Scientist: An aspartate sits in a loop between two threonines and a run of prolines. It marks our site on the target, a reactive intermediate/imine deaminase from Actinomycetes.

The target sequence is: MTDRIAVSTTDAPPPAHTFSQGVRRGPFLQVSGQGPVDPATSEYLHAGDVKAQTIRTLQNVEAILAAGGATFDDVMMLRVYLTTRDDFGLMNEAYGEFVGARVASGVLPARTTVFTGLPREEMLVEIDALAVLA

The starting design, an 86-residue minibinder, is: NRKLTPEEQEARDAESRRFGREMLEGWRQVARQHGVPEAEFDRLVARARELVREELGDDPEPKAHNKAFFKHFRRLIKEYLARAAQ

Modelled complex:
């Protein structure tokens, strides 16, 4: 049985103490839900701006992927959580630009988008990722 | 833009202090995962607090304290890890 290990980096925001930034077992890497947090200051950024929040959030996902030896080309599934339907179009524009530029294979990850409350008032978007390494 | 009442300000300050403690425990988890001894983690925390005091004085607003503290702390722990890898 392959050991399950925490994936950790100082290049992404610290997790809440009750979960890991990422968890890896064998080829599977799960990145915990990230928000638009500045890894340098731990502040939530870009209040009211879901496009900028999406980019910052995906940058945090990317840092954890990298710590686990993965890129967006290894991502099988992204789950996007938004607080309002009104933000879907803008989120999707930012997501498409960011992720599209990072998938050299041309095979985009699977995705699910849901609308829900998030744990911080200023947080408009949260994103998690499942990667499978070769 | 609206000025907060004293009660509203204290509630915001309390939330900021709670957030700061939560984030520091998250950093402790990351530090453990990178093999930083608890005593060294506490030393880095103490040093970051000194730097905040030098930068902002003795009683900054909690949100300002958090921003400065984590900026200094992240730099210090990255430097520690870089030295430990040599």
């Amino acid at each position: 049985m392959t050991d399950r290990i925490a994936v950790s980096t100082t290049d992404a925001p610290p997790p809440a103490h009750t979960f890991s930034q990422g968890v890896r077992r064998g080829p599977f890497l799960q990145v915990s839900g990230q928000g638009p947090v500045d890894p340098a200051t731990s502040e939530y950024l870009h209040a009211g701006d879901v496009k900028a929040q999406t980019i910052r959030t995906l940058q945090n996902v990317e840092a954890i992927l990298a710590a686990g030896g993965a890129t967006f080309d290894d991502v099988m599934m992204l789950r996007v959580y938004l607080t309002t339907r009104d933000d879907f179009g803008l989120m999707n524009e930012a997501y498409g630009e960011f992720v599209g530029a990072r998938v050299a294979s041309g095979v985009l990850p699977a995705r699910t988008t849901v609308f829900t409350g998030l744990p911080r008032e200023e947080m408009l978007v949260e994103i998690d990722a499942l990667a499978v390494l070769a | 833009n609206r000025k907060l009442t004293p009660e509203e300000q204290e509630a915001r300050d309390a939330e900021s202090r709670r957030f700061g403690r939560e984030m520091l425990e998250g950093w402790r988890q990351v530090a453990r995962q990178h093999g930083v001894p608890e005593a060294e983690f506490d030393r880095l925390v103490a040093r970051a607090r000194e730097l905040v005091r030098e930068e902002l004085g003795d009683d900054p607003e909690p949100k300002a304290h958090n921003k400065a503290f984590f900026k200094h702390f992240r730099r210090l722990i990255k430097e520690y890890l870089a030295r430990a890898a040599q």

How do they meet?

Colleague: All the structures and binding changes here are computed predictions, with nothing measured at the bench. The site is mostly loops. Binder helix 1 runs past target S8, P14 and H17 and reaches Y44 and R120. Helix 3 faces target T10, the aspartate D11, and the stretch from P39 to E43.

Scientist: Take that design as the current lead. What does the binder mutation E25->V do? This helix 1 glutamate rests against target H17.

Colleague: It is predicted to be harmless. Valine makes no lasting contact with the target, so the H17 contact seems dispensable. With no gain, the mutation is not kept.

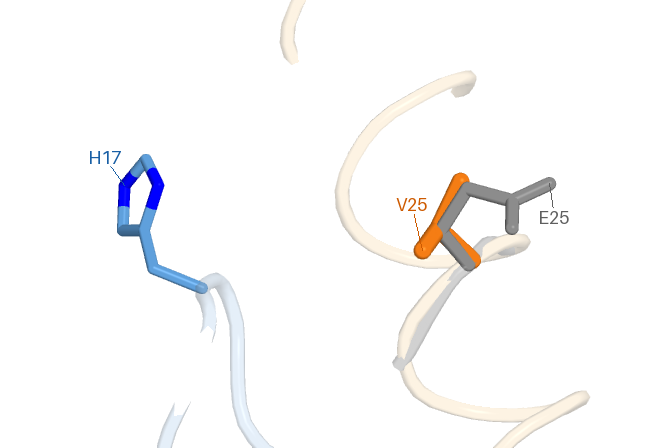
E25->V beside target H17, with the old side chain gray, the new one orange and the target's residues blue. Each close-up shows one of several predicted models, with close polar atoms joined by dashes; only those that persist from model to model count as bonds in the text.

Scientist: What about V30->S? This helix 1 valine lightly brushes target S8, T9, T10, P14, P15 and Q21.

Colleague: Predicted affinity falls sharply, and no reliable bound arrangement emerges. Valine probably fills a hollow among those residues that a smaller, polar serine cannot.

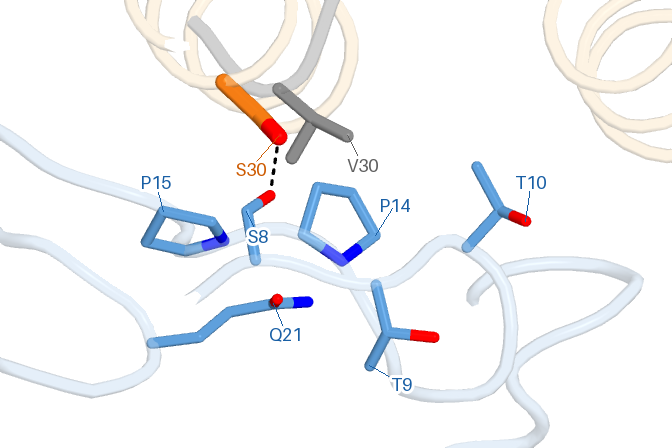
V30->S among target S8, T9, T10, P14, P15 and Q21.

Scientist: On helix 3, K67 lies against target T41 and E43. How does K67->T fare?

Colleague: It ranks worse. Threonine still meets T41 but loses E43, likely because it lacks lysine's reach and positive charge.

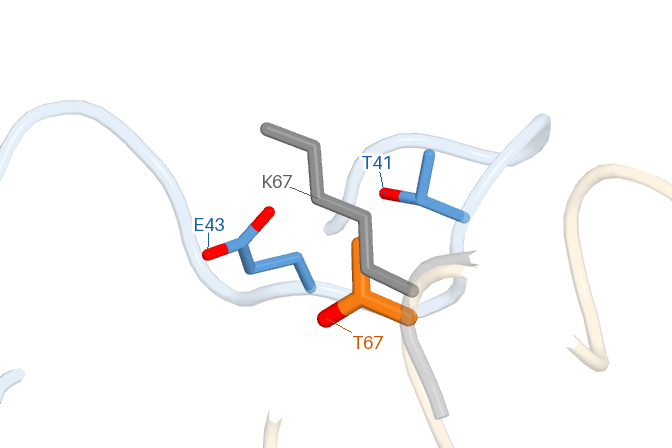
K67->T with target T41 and E43.

Scientist: And F19->R + G26->H + N66->A? On helix 1, F19 contacts target S42, Y44 and R120, while G26 skims P14, P15 and H17. On helix 3, N66 grazes target T41.

Colleague: That variant ranks far worse and cannot be placed on the target with confidence. Histidine may crowd the proline loop, and arginine may repel target R120, but their effects cannot be separated here.

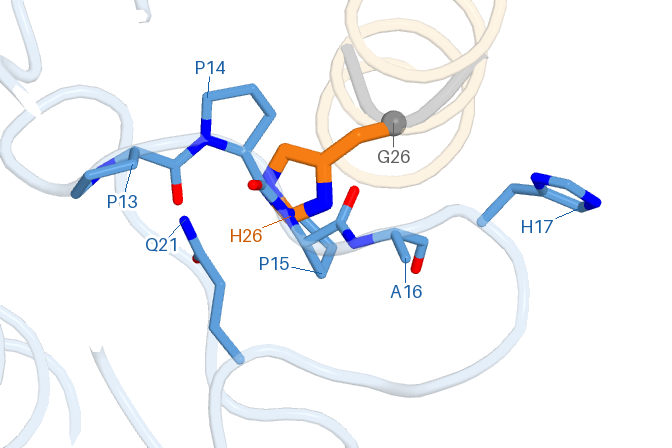
G26->H laid onto the current lead's pose, with target P13, P14, P15, A16, H17 and Q21.

Scientist: K78 on helix 3 leans on target T10, hydrogen-bonds to it, and forms a salt bridge with D11. What happens with K78->R?

Colleague: Predicted affinity rises, and this becomes the current lead. Arginine keeps those contacts and adds a hydrogen bond to the T10 backbone, although binder R74 loses its own bridge to D11. The broad guanidinium group probably suits a spot where several acceptors lie together.

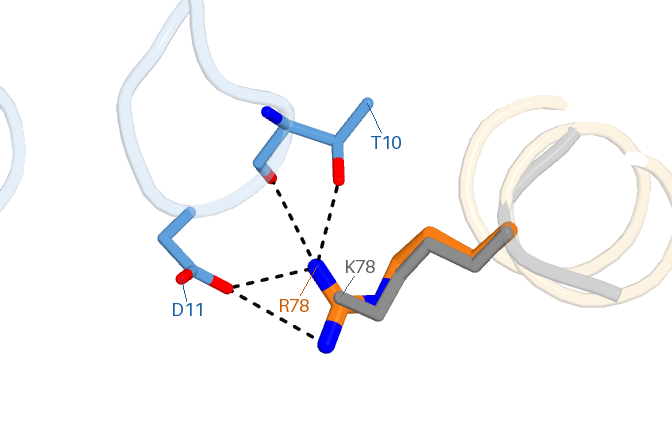
K78->R with target T10 and D11.

Scientist: What of E22->D, where helix 1 only just reaches target P15, A16 and H17?

Colleague: The ranking is essentially unchanged, so E22 stays. Aspartate makes the same faint contacts, suggesting that length matters little here.

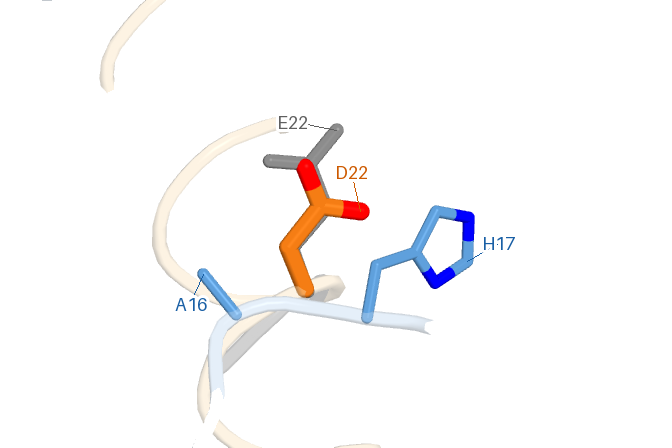
E22->D with target A16 and H17.

Scientist: And reversing the charge beside that same loop, with E22->K?

Colleague: Predicted affinity holds about level, and the current lead stands. Lysine settles against target H17, but that contact apparently adds little, and either charge is tolerated.

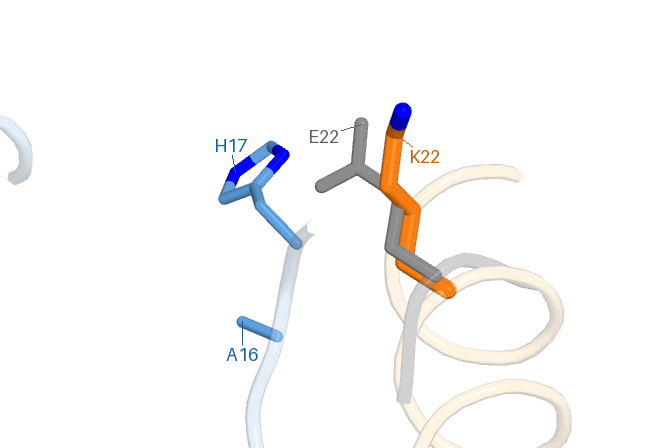
E22->K with target A16 and H17.

Scientist: Consider E15->D + Q33->L + H34->Q, all on helix 1. In the current lead, E15 forms a salt bridge with target R120. Q33 touches target A6 and S8, H34 touches S8, and both hydrogen-bond to that serine.

Colleague: The combination ranks better and becomes the current lead, with R78 retained. D15 keeps the salt bridge, L33 covers A6 and S8 without the hydrogen bond, and Q34 bonds to the backbone and side chain of S8, as histidine did. Binder F19 loses touch with target R120. Leucine may suit the nonpolar A6 on the target's strand, but the contacts don't clearly explain the gain, and no single mutation can take the credit.

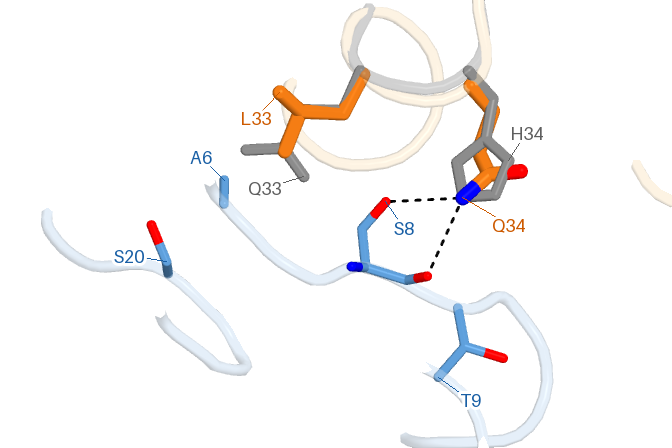
Q33->L + H34->Q with target A6, S8, T9 and S20.

Scientist: What does G26->V do alone? The glycine sits just against target P14, P15 and H17.

Colleague: It is predicted to be very harmful, leaving no dependable binding pose. The helix likely passes so close to this loop that a branched side chain has no room.

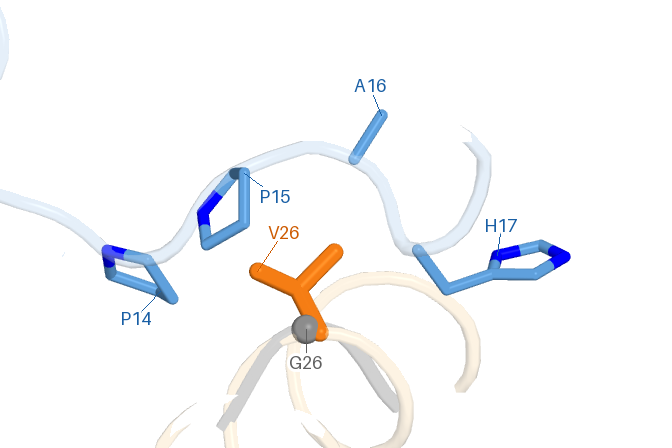
G26->V laid onto the current lead's pose, with target P14, P15, A16 and H17.

Scientist: M23 on helix 1 now makes only glancing contact with target P14 and S42. How about M23->F?

Colleague: It ranks about the same and is not adopted. The ring contacts target P14, A16, V37 and S42, and binder F19 regains target R120. However, binder E25 leaves H17, and R78 loses its bond to the T10 backbone. The gains and losses may cancel.

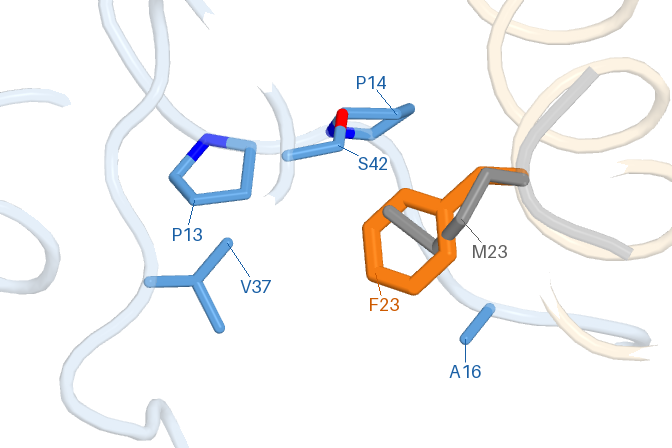
M23->F with target P13, P14, A16, V37 and S42.

Scientist: Take L33->E + R74->G + L81->F. L33 covers target A6 and S8. On helix 3, R74 hydrogen-bonds to the backbone of target T10 and P39 and lies along P39 and A40, while L81 grazes T10.

Colleague: Predicted affinity falls steeply. E33 bonds to S8 and F81 rests on T10, but G74 hardly reaches A40. Binder R78 also loses a hydrogen bond to T10, and K67 loses the salt bridge it makes with target E43 in the current lead. Removing an arginine that spans two loops is a plausible cause, though the other mutations may contribute.

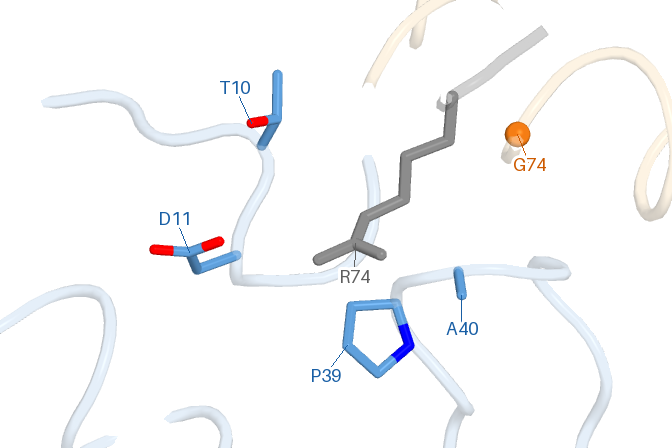
R74->G with target T10, D11, P39 and A40.

Scientist: What about W27->V + F70->W + R74->S? W27 on helix 1 sits against target T10 and P14, F70 on helix 3 against T41 and S42, and R74 links T10 with P39.

Colleague: It ranks far worse, with no convincing docked structure. Valine and serine may leave gaps, while the larger ring at position 70 may crowd the target. Any of these could be responsible.

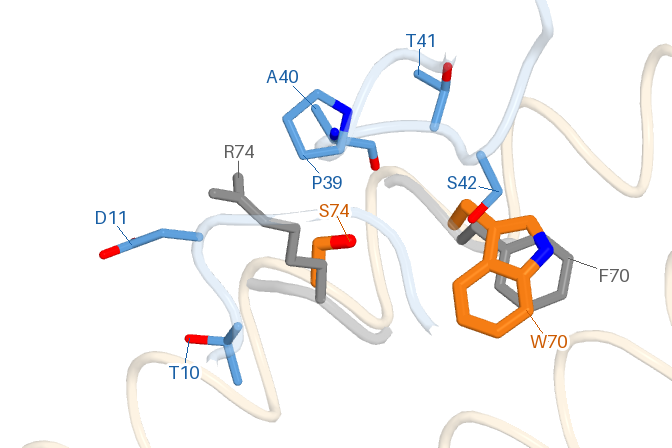
R74->S + F70->W laid onto the current lead's pose, with target T10, D11, P39, A40, T41 and S42.

Scientist: And W27->Q + Q34->H + K67->G? W27 meets target T10 and P14, Q34 bonds to S8, and K67 touches T41 and pairs with E43.

Colleague: Together they are predicted to be severely harmful, and the binder's placement becomes uncertain. Histidine at 34 is compatible with the starting design, so suspicion falls more on losing the ring at 27 or replacing lysine with glycine, which also tends to weaken helices.

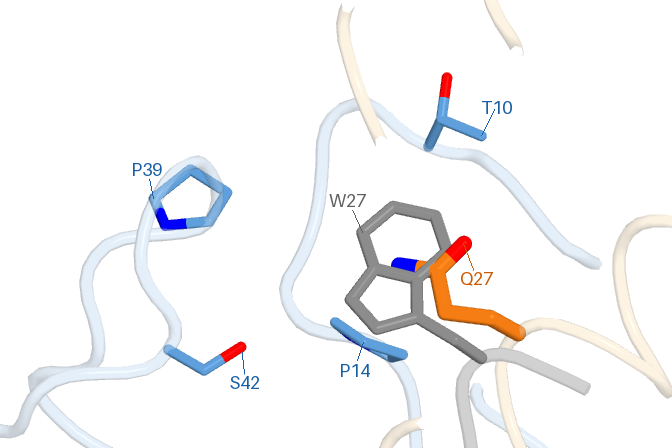
W27->Q with target T10, P14, P39 and S42.

Scientist: How does R74->L do by itself, given the arginine's contacts with target T10, P39 and A40?

Colleague: Predicted affinity falls. Leucine touches T10 and A40, but its side chain cannot donate hydrogen bonds to the backbone. Binder R78 loses part of its hold on T10, while W27 gains a bond to target S42. Nonpolar bulk seems an incomplete substitute for arginine here.

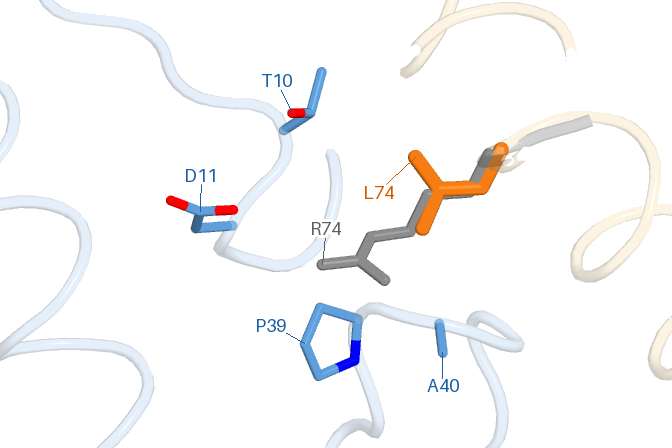
R74->L with target T10, D11, P39 and A40.

Scientist: And W27->F, changing the ring that lies on target T10 and P14?

Colleague: That is predicted to be harmless, though the current lead keeps tryptophan. Phenylalanine holds P14 but lets go of T10, and binder R78 loses its bond to the T10 backbone. An aromatic ring against the proline may be enough.

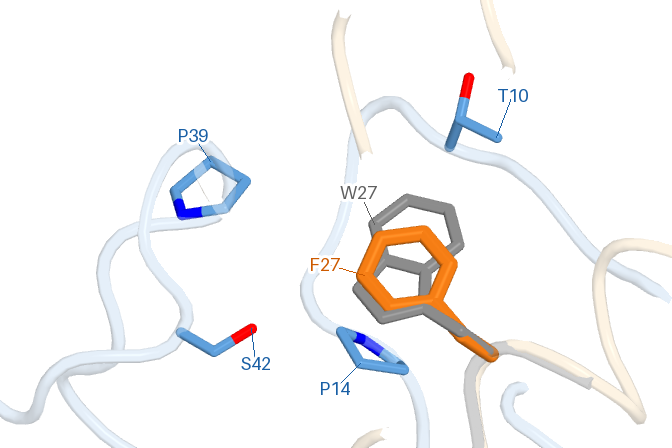
W27->F with target T10, P14, P39 and S42.

Scientist: What comes of Q29->K + Q34->R + R78->D? Q29 on helix 1 bonds to the backbone of the target's F19, Q34 bonds to target S8, and R78 engages T10 and D11.

Colleague: The variant ranks much worse. K29 switches to the backbone of target P15 and H17, R34 merely brushes S8 through T10, and D78 keeps just a hydrogen bond to T10. Among other shifts, binder R74 regains its bridge to D11, while K71 loses its backbone bond to target A40. Placing a negative charge beside D11 and giving up the S8 bonds are both likely costs, but neither is isolated.

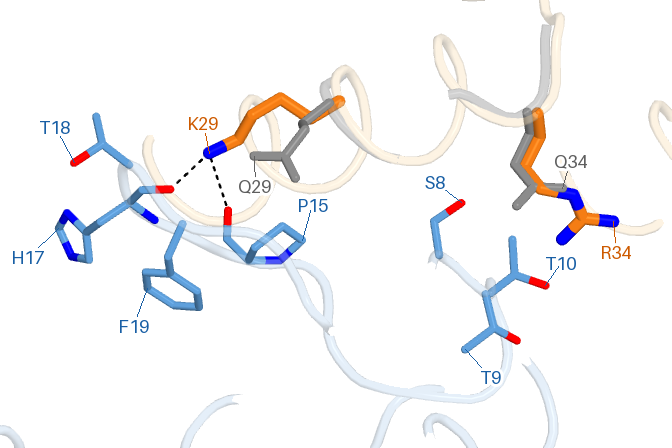
Q29->K + Q34->R with target S8, T9, T10, P15, H17, T18 and F19.

Scientist: How about D15->H + G26->L + K67->R? D15 pairs with target R120, G26 skims P14, P15 and H17, and K67 meets T41 and E43.

Colleague: Predicted affinity falls a long way, and no trustworthy pose remains. Crowding at position 26 would fit the valine and histidine variants, although losing the acid opposite R120 or altering K67 could matter too.

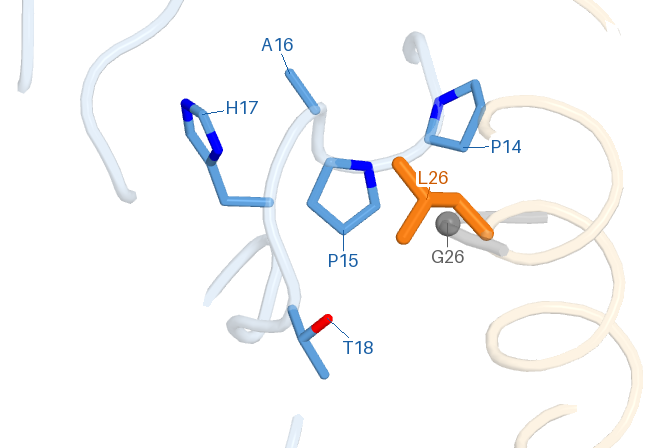
G26->L with target P14, P15, A16, H17 and T18.

Scientist: Which design ranks best overall?

Colleague: The one carrying E15->D + Q33->L + H34->Q + K78->R. It ranks better than the start and has a confidently predicted interface.

Its sequence is: NRKLTPEEQEARDADSRRFGREMLEGWRQVARLQGVPEAEFDRLVARARELVREELGDDPEPKAHNKAFFKHFRRLIREYLARAAQ

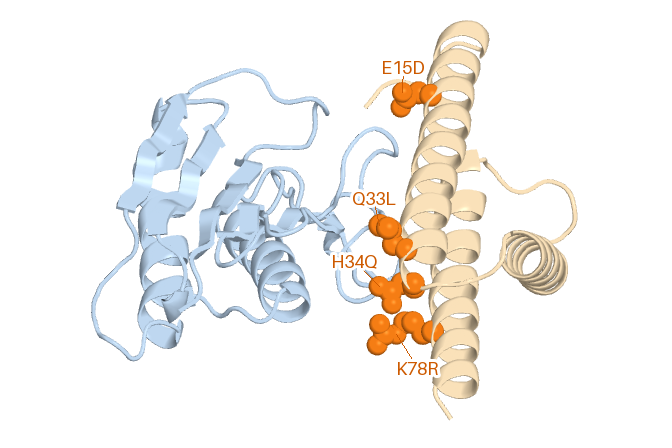
The whole final complex, with the target pale blue, the binder pale orange and side chains that differ from the start as orange spheres.

Scientist: So what does this target want from a binder?

Colleague: On helix 3, the predictions favor long, positive side chains: arginine at 78 for target T10 and D11, arginine at 74 for the backbone of T10 and P39, and lysine at 67 for E43.

On helix 1, they favor a close fit to the proline loop, with glycine at 26, valine at 30 and an aromatic ring at 27. Positions 26 and 30 show that light contact need not mean freedom to mutate. Binder D15, L33 and Q34 are favored as a set, facing target R120, A6 and S8, while positions 22, 23 and 25 tolerate the substitutions tried.

For predicted affinity, avoid bulk at 26, a small polar residue at 30, and shorter, uncharged residues at 67 or 74. An acid facing target D11 is probably best avoided too.